Antibody variants against the UPF0235 protein NMYAN_140022

A glutamine in one of the target's loops lay cradled by the second heavy-chain CDR of the starting antibody. The target was the UPF0235 protein NMYAN_140022 from Pseudomonadota, possibly just one domain of it, and the binder was an Fv. Every structure and binding outcome here was computed, and nothing was measured.

Target sequence: MSWYRIDQNDNLILTLYIQPGARHTEPAGLHGNALKIRLSASPIEGRANKALLKFLAERFQVPLCQVSIKQGEHSRRKIVEILHPAVAPQALLAERSS

Starting Fv: VH: QVQLVQSGAEVKKPGASVKVSCKASGYTFTHRALEWVRQAPRQGLEWMGEIVPRNGKEELNQKFKDRVTMTRDTSTSTVYMELSSLRSEDTAVYYCARFSLRLGHRYWGQGTLVTVSS VL: DIVMTQTPLSLSVTPGQPASISCRSSQSLLLAGYPKFLYWYLHKPGQPPQLLIYEYSNRVSGVPDRFSGSGSGTDFTLKISRVEAEDVGVYYCMQRTATSITFGGGTKVEIK

Predicted complex (target, then binder):
Amino acid sequence: MSWYRIDQNDNLILTLYIQPGARHTEPAGLHGNALKIRLSASPIEGRANKALLKFLAERFQVPLCQVSIKQGEHSRRKIVEILHPAVAPQALLAERSS
Amino acid sequence: QVQLVQSGAEVKKPGASVKVSCKASGYTFTHRALEWVRQAPRQGLEWMGEIVPRNGKEELNQKFKDRVTMTRDTSTSTVYMELSSLRSEDTAVYYCARFSLRLGHRYWGQGTLVTVSS
Amino acid sequence: DIVMTQTPLSLSVTPGQPASISCRSSQSLLLAGYPKFLYWYLHKPGQPPQLLIYEYSNRVSGVPDRFSGSGSGTDFTLKISRVEAEDVGVYYCMQRTATSITFGGGTKVEIK
């Protein structure tokens, strides 16, 4: 069972479960077939989504415009697409260094 | 067709530095990390680190952290690996390899022999 | 660092017979239920390494189905159901985390 897939265009598709209001943004195991992410952002939807996209863009080293929520914009469960990522999905599993 | 072409063989003395180049073609240079792996004679493969060409960010094997610098030149689609304070045990074939999310390290350079001897 | 221990160090196999190569990691490669990040490579002299298996059990396109990977947690196995002359070389397992990659010590496979 995998919380990610790579499509035929080498784009990364993530299935995520978002838990806002955390002290630090970090992965937190599986929630069904989704990767749970604790997100250091207010639970206000616009702020949480913005923080999530910024976090993913930084982890996958792509411009923010290459990261988008495809499904679940108003839900904790989200499908997120990352266009042409430079690094592997293992980048989400790296421990926060600072 | 994806191609990684490395610089030629080098002979160095202990204490010197070596800089190996890897020129990429056949894909968008900034879209994939390039990694360095070496093999000493009669030894196994050893990962040295990777560089992301878009922003130059490195992830280095802790063993080499103080002696390795990786850089890139996006105008020539080339990455560089520099290993300093060379020792005889650094004698090895050095490979660059492109990372692919789907296929891992499918594309490799031809290898560069670096010989460190007095 | 995660240490990858391969056994055996070498294997001499009669053509058409099976071979089995073990790889053990010093730590679980399951990080909080995340997918395993274990790969198998074949390295023939004079050539760059060739990726055979990714994510511990998935064959790369074009790799014959006589190769299979399996395992869990810390113990992983590469099997060759019928060894052929073209399978000769040194096999390496490799683990990949976000911050480090380590290879096993290698297993040399030869034909008797």

Antibody residues carry H: or L: for the heavy or light chain and are numbered sequentially along each. Residues without a prefix, such as that glutamine, Gln61, belong to the target. Each design was made from and compared with the current lead, initially the starting Fv.

The first design paired H:Val52Ile in CDR-H2 with L:Phe37Tyr in CDR-L1. The valine had rested against Gln61, and the phenylalanine against the helical residue Gln90. The pair was predicted to bind more weakly. No reliable pose emerged, so neither the extra carbon nor the new hydroxyl could be singled out.

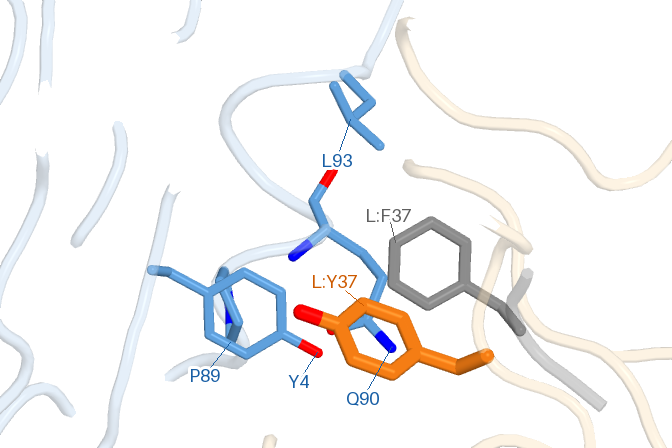
L:Phe37Tyr laid onto the earlier pose near Pro89 and Gln90, with the old side chain gray, the new one orange and target residues blue. Throughout, dashed lines are the polar contacts of just the one model drawn; the description keeps to bonds found in a majority of the models.

Next came H:Asn55Met and L:Phe37Met, replacing a hydrogen-bond partner of Gln61 and the ring against Gln90. Predicted binding was about the same, and neither was kept. H:Met55 found no consistent partner, L:Met37 lay against Pro89, and H:Arg54 and H:Phe99 lost some contacts. Apparently neither original side chain was indispensable.

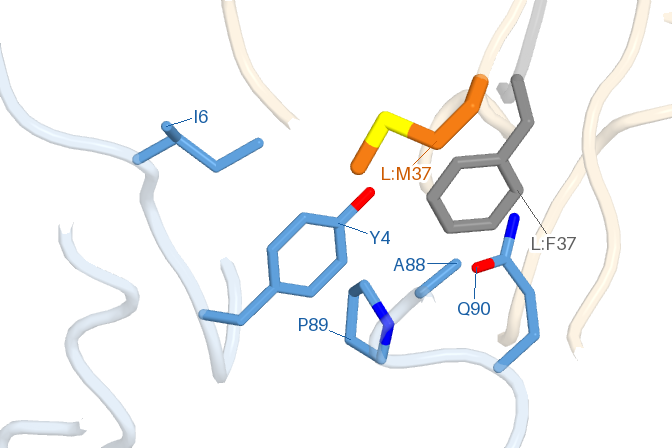
L:Phe37Met near Pro89 and Gln90, with the old binder laid onto the new pose.

L:Glu55Met, in CDR-L2, replaced a carboxylate that hydrogen-bonded to Tyr4. The mutation was expected to hurt. The complex could not be modelled with confidence, but methionine would plausibly be a poor substitute for that polar partner.

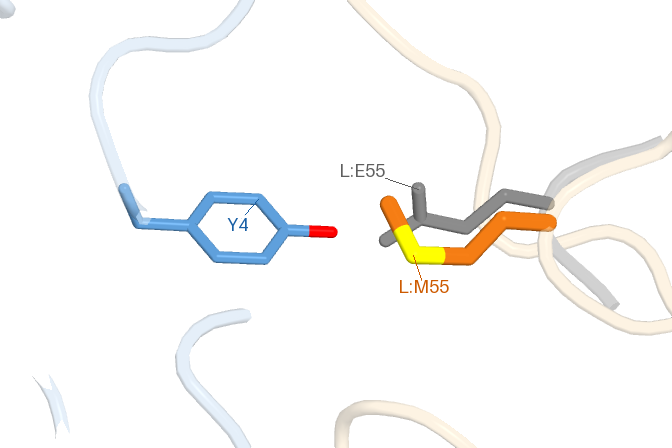
L:Glu55Met beside Tyr4, laid onto the earlier pose.

H:Val52Asn put an amide where valine had touched Gln61. Predicted binding hardly changed, and valine stayed. The pose shifted: the asparagine bonded to the Gln61 backbone and H:Arg32 reached His84, while H:Asn55 lost its bond to Gln61 and H:Phe99 left Val87. The exchanges probably cancelled out.

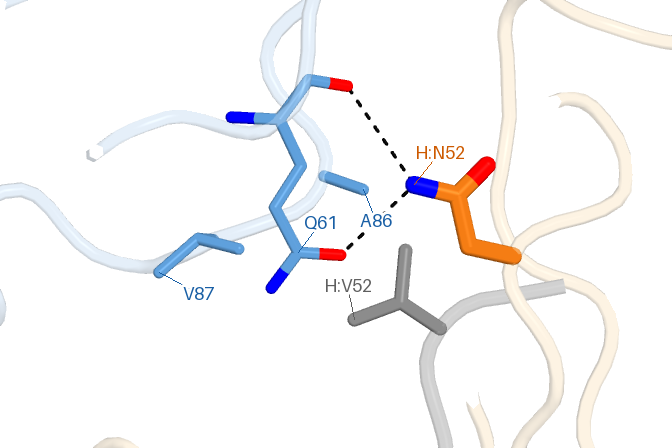
H:Val52Asn with Gln61, Ala86 and Val87.

H:Asn55Tyr exchanged the amide bonded to Gln61 for an aromatic ring. This design was predicted to bind more tightly and became the current lead. The tyrosine lay across Gln61 and Val62, and that broader packing seemed to outweigh the loss of the hydrogen bonds from H:Asn55 and H:Arg54 to Gln61.

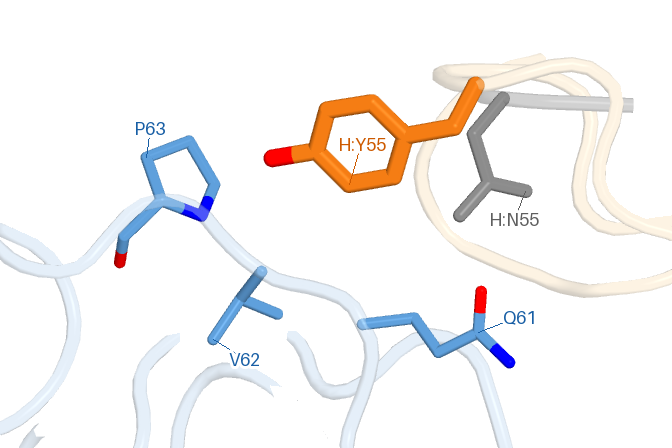
H:Asn55Tyr with Gln61, Val62 and Pro63.

In CDR-H3, H:Phe99Gln replaced a ring that covered Ala86, Val87 and Ala88. The result was a predicted gain, and it was carried forward. Glutamine still touched Val87 and Ala88 and added a hydrogen bond to the Ala88 backbone. A loop with nonpolar side chains still offers polar main-chain groups, which likely explained the preference for an amide.

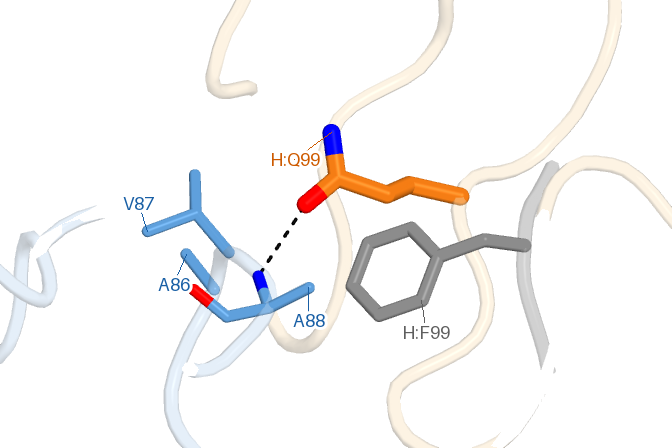
H:Phe99Gln beside Ala86, Val87 and Ala88.

H:Arg32Val in CDR-H1 was combined with L:Thr97Val in CDR-L3. The arginine had formed a salt bridge with Asp10 and bonded to the Pro85 backbone, whereas the threonine only grazed Gln90. A large predicted loss followed, with no dependable pose. Removing the arginine's polar contacts was the likelier cause, although the mutations were not tested separately.

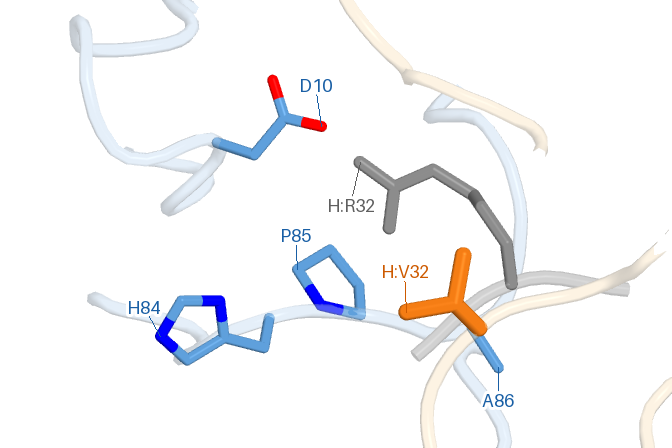
H:Arg32Val with Asp10, His84 and Pro85.

Another design joined H:Val52Glu to L:Lys36Gly. The valine had touched Gln61 and Ala86, while the CDR-L1 lysine bonded to Ser2 and leaned on Tyr4. Together they were expected to hurt. Glutamate kept the valine's contacts, glycine made no lasting ones, and L:Ala32 lost its packing against Leu30. The cost could have come from a partly buried charge, a more flexible loop, or both.

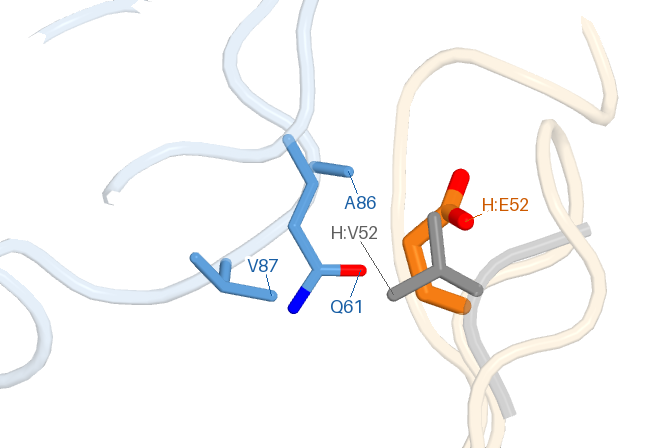
H:Val52Glu near Gln61 and Ala86.

H:Arg54Gly removed a CDR-H2 side chain that rested on Pro63. The design was predicted to bind far more weakly, and its placement on the target was uncertain. Besides giving up that packing, glycine may have loosened the antibody loop facing Gln61.

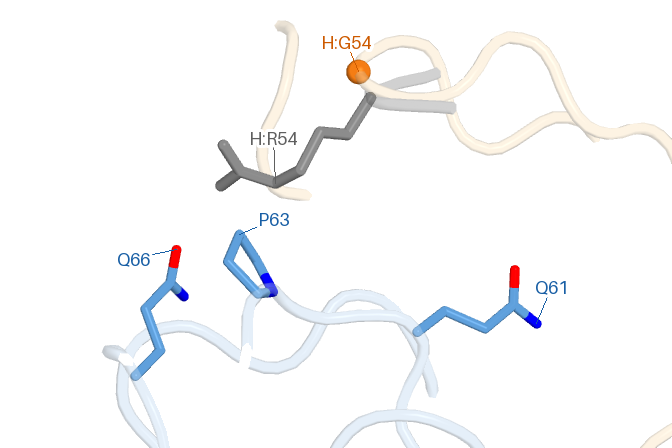
H:Arg54Gly with Gln61, Pro63 and Gln66.

H:His31Val changed the CDR-H1 residue lying against His84. This brought a predicted loss. Valine only brushed His84, Pro85 and Ala86, and a new contact between L:Ala32 and Gly29 did not compensate. The shorter, branched side chain probably could not reproduce the fit of the ring.

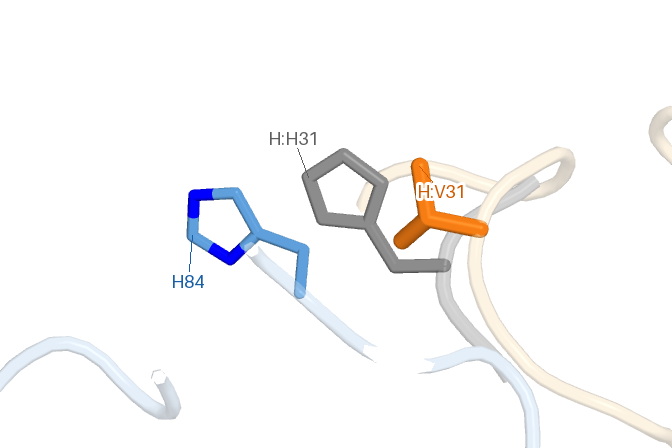
H:His31Val beside His84.

L:Lys36Thr and L:Arg96Thr were then made together. The lysine had contacted Ser2 and Tyr4, and the CDR-L3 arginine lay against Gln90. Predicted to bind more tightly, this design became the current lead. L:Thr96 hydrogen-bonded to Gln90 through both backbone and side chain. L:Thr36 had no stable target contact, but L:Gly33 now bonded to Trp3 and L:Pro35 met Tyr4, while packing at Ile6 and Leu30 loosened. Either the bonds to Gln90 or a resettled CDR-L1 could have been responsible.

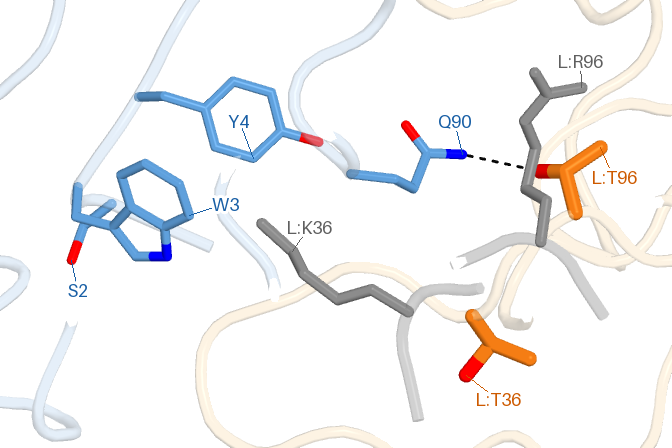
L:Arg96Thr and L:Lys36Thr with Ser2, Trp3, Tyr4 and Gln90.

H:Leu101Ile and H:Arg102Trp altered neighbours in CDR-H3. The leucine had sat against Ile6, Asp10 and Pro85, and the arginine just reached Ile6. The pair was expected to hurt badly. Isoleucine kept Pro85 but otherwise faced Val87, Ala88 and Pro89, leaving Ile6 to the tryptophan. Altered branching or added bulk may have spoiled the fit, though the contacts alone did not explain so large an effect.

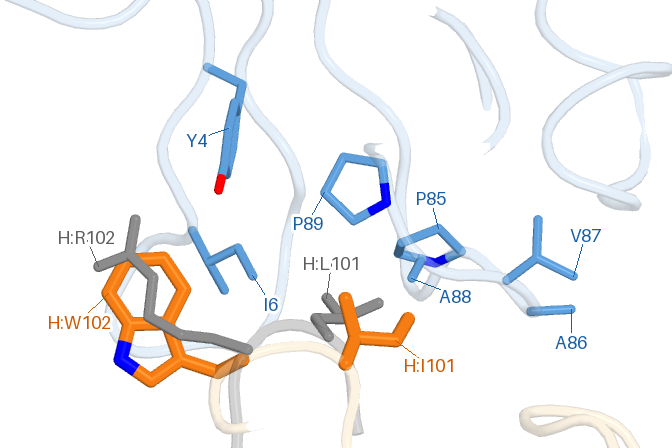
H:Leu101Ile and H:Arg102Trp near Ile6 and the stretch from Pro85 to Pro89.

H:Gln99Phe restored the ring where glutamine touched Val87 and bonded to the Ala88 backbone. The predicted loss was large, and no trustworthy pose remained. This agreed with the earlier exchange in the opposite direction and again pointed to the backbone hydrogen bond, which a phenyl ring cannot supply.

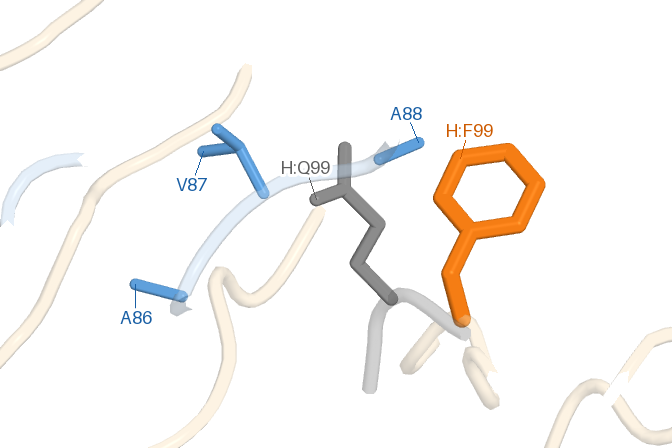
H:Gln99Phe with Ala86, Val87 and Ala88.

L:Thr96Arg returned arginine to the position hydrogen-bonded to Gln90. Predicted binding was essentially unchanged, so the current lead kept threonine. The arginine only skimmed Gln90, suggesting that those bonds mattered little and that the earlier paired gain owed more to L:Lys36Thr.

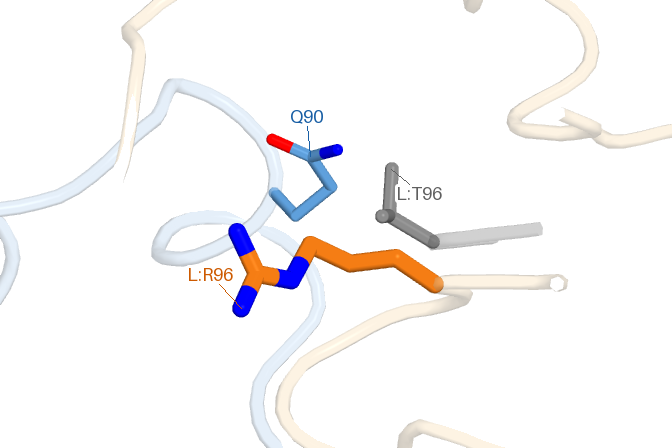
L:Thr96Arg beside Gln90.

The next design combined H:Tyr55Asn, L:Ala32Glu and L:Thr96Arg. The tyrosine had covered Gln61 and Val62, the alanine grazed Leu30, and the threonine bonded to Gln90. The combination gave a predicted gain, and all three were carried forward. H:Asn55 bonded to Gln61 again, L:Arg96 lay against Gln90, and L:Glu32 lightly touched Gly29 and Leu30. Elsewhere, the H:Glu58 backbone bonded to Ser98, H:Glu59 met Ser97, and L:Tyr39 bonded to Gln90. These indirect additions may have explained the gain, which could not be assigned to any one mutation.

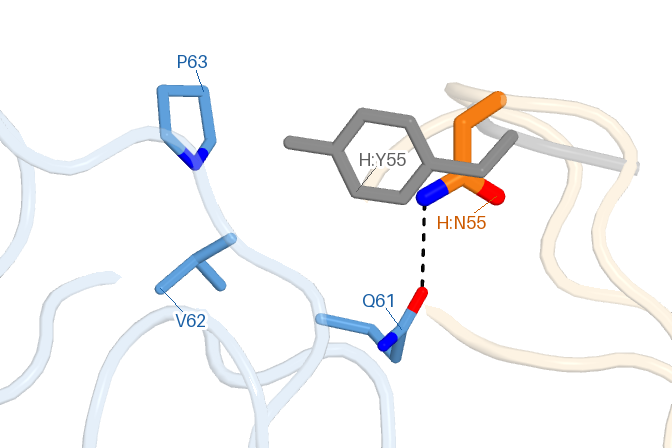
H:Tyr55Asn with Gln61, Val62 and Pro63.

H:Val52Ser shortened the side chain resting on Gln61. This variant was predicted to bind much more weakly and could not be placed reliably. Since asparagine had been tolerated in an earlier background, serine's small size seemed a better explanation than its polarity.

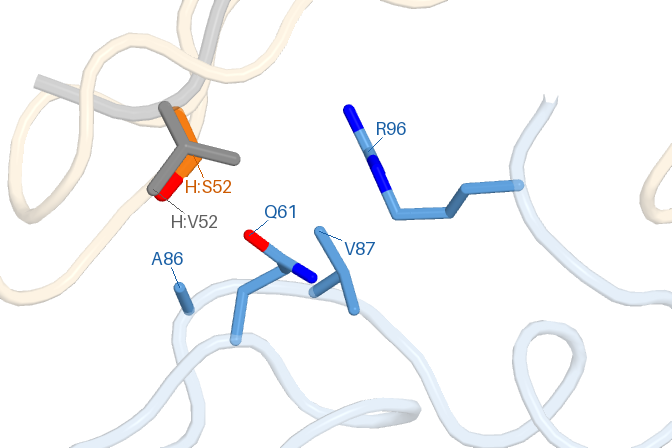
H:Val52Ser laid onto the earlier pose near Gln61, Ala86 and the target's Arg96.

H:Leu101Phe enlarged the residue lying against Ile6 and Pro85. It produced a large predicted loss. The ring retained both partners and reached Val87, Ala88 and Pro89, but H:Gln99 lost its contact with Val87. Isoleucine had spread toward the same stretch, so crowding beside H:Gln99 was a plausible cost.

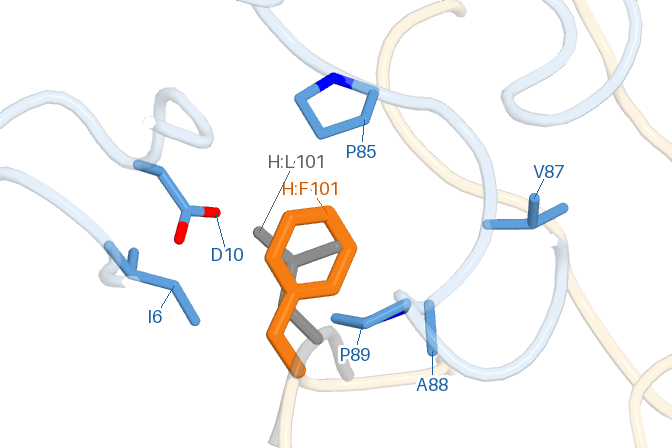
H:Leu101Phe with Ile6, Pro85, Val87 and Pro89.

H:His31Ser was tried with L:Glu32Tyr and L:Tyr34Met. The histidine had rested on His84, the glutamate skimmed Gly29 and Leu30, and the tyrosine lay among Trp3, Leu35 and Leu93. The set was expected to hurt. L:Tyr32 and L:Met34 both found partners around Trp3 and Leu93, but the hydrogen bonds from L:Gly33 to Trp3 and L:Tyr39 to Gln90 disappeared. H:Ser31, like valine before it, made only glancing contact with His84. Any of these losses might have outweighed the new packing.

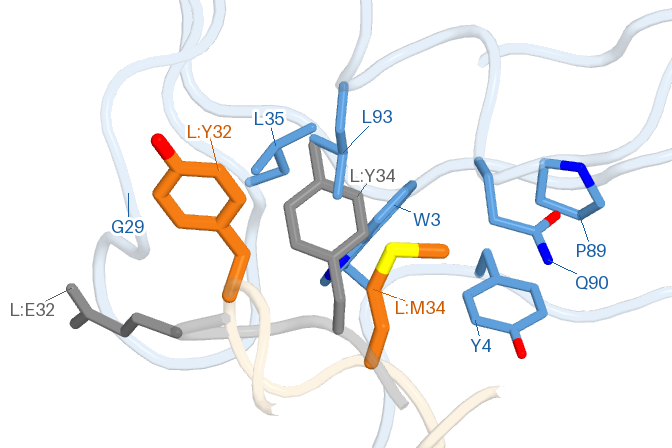
L:Tyr34Met and L:Glu32Tyr with Trp3, Gly29, Leu35 and Leu93.

The best design overall was the one produced by H:Tyr55Asn, L:Ala32Glu and L:Thr96Arg. Two of those were reversions, so it differed from the start only by H:Phe99Gln, L:Ala32Glu and L:Lys36Thr. It was predicted to bind far more tightly than the starting Fv, with a confidently modelled interface.

Final Fv: VH: QVQLVQSGAEVKKPGASVKVSCKASGYTFTHRALEWVRQAPRQGLEWMGEIVPRNGKEELNQKFKDRVTMTRDTSTSTVYMELSSLRSEDTAVYYCARQSLRLGHRYWGQGTLVTVSS VL: DIVMTQTPLSLSVTPGQPASISCRSSQSLLLEGYPTFLYWYLHKPGQPPQLLIYEYSNRVSGVPDRFSGSGSGTDFTLKISRVEAEDVGVYYCMQRTATSITFGGGTKVEIK

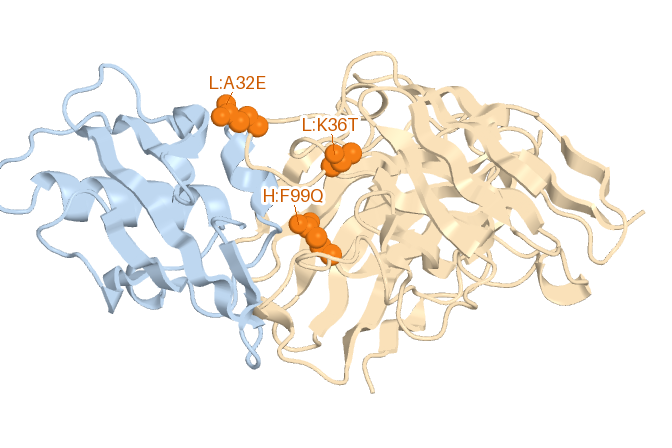
The whole final complex, with the target pale blue, the binder pale orange and side chains that differ from the start as orange spheres.

The predictions favoured a binder that satisfied the target's backbone from Pro85 to Ala88. The clearest case was glutamine at H:99, bonding to Ala88, alongside the H:Ala33 backbone at Ala86 and H:Arg32 linking Pro85 with Asp10. Around them, histidine at H:31 suited His84, and leucine at H:101 fitted Ile6 and Pro85. At the Gln61 loop, the preference was for arginine at H:54 and a neutral side chain of about valine's size at H:52, while H:55 accepted either a hydrogen-bonding amide or a packing side chain. H:Glu50 and H:Glu59 met the target's tail around Arg96, though neither was varied.

On the light chain, the favoured design had threonine at L:36, with CDR-L1 lying against Trp3, Tyr4 and Leu93, while L:96 tolerated arginine or threonine. The single changes to avoid were an aromatic ring at H:99 or H:101, serine at H:52, glycine at H:54, valine at H:31 and methionine in place of the carboxylate at L:55. Along the Pro85 loop especially, matching shape and backbone polarity did more for predicted binding than adding hydrophobic bulk.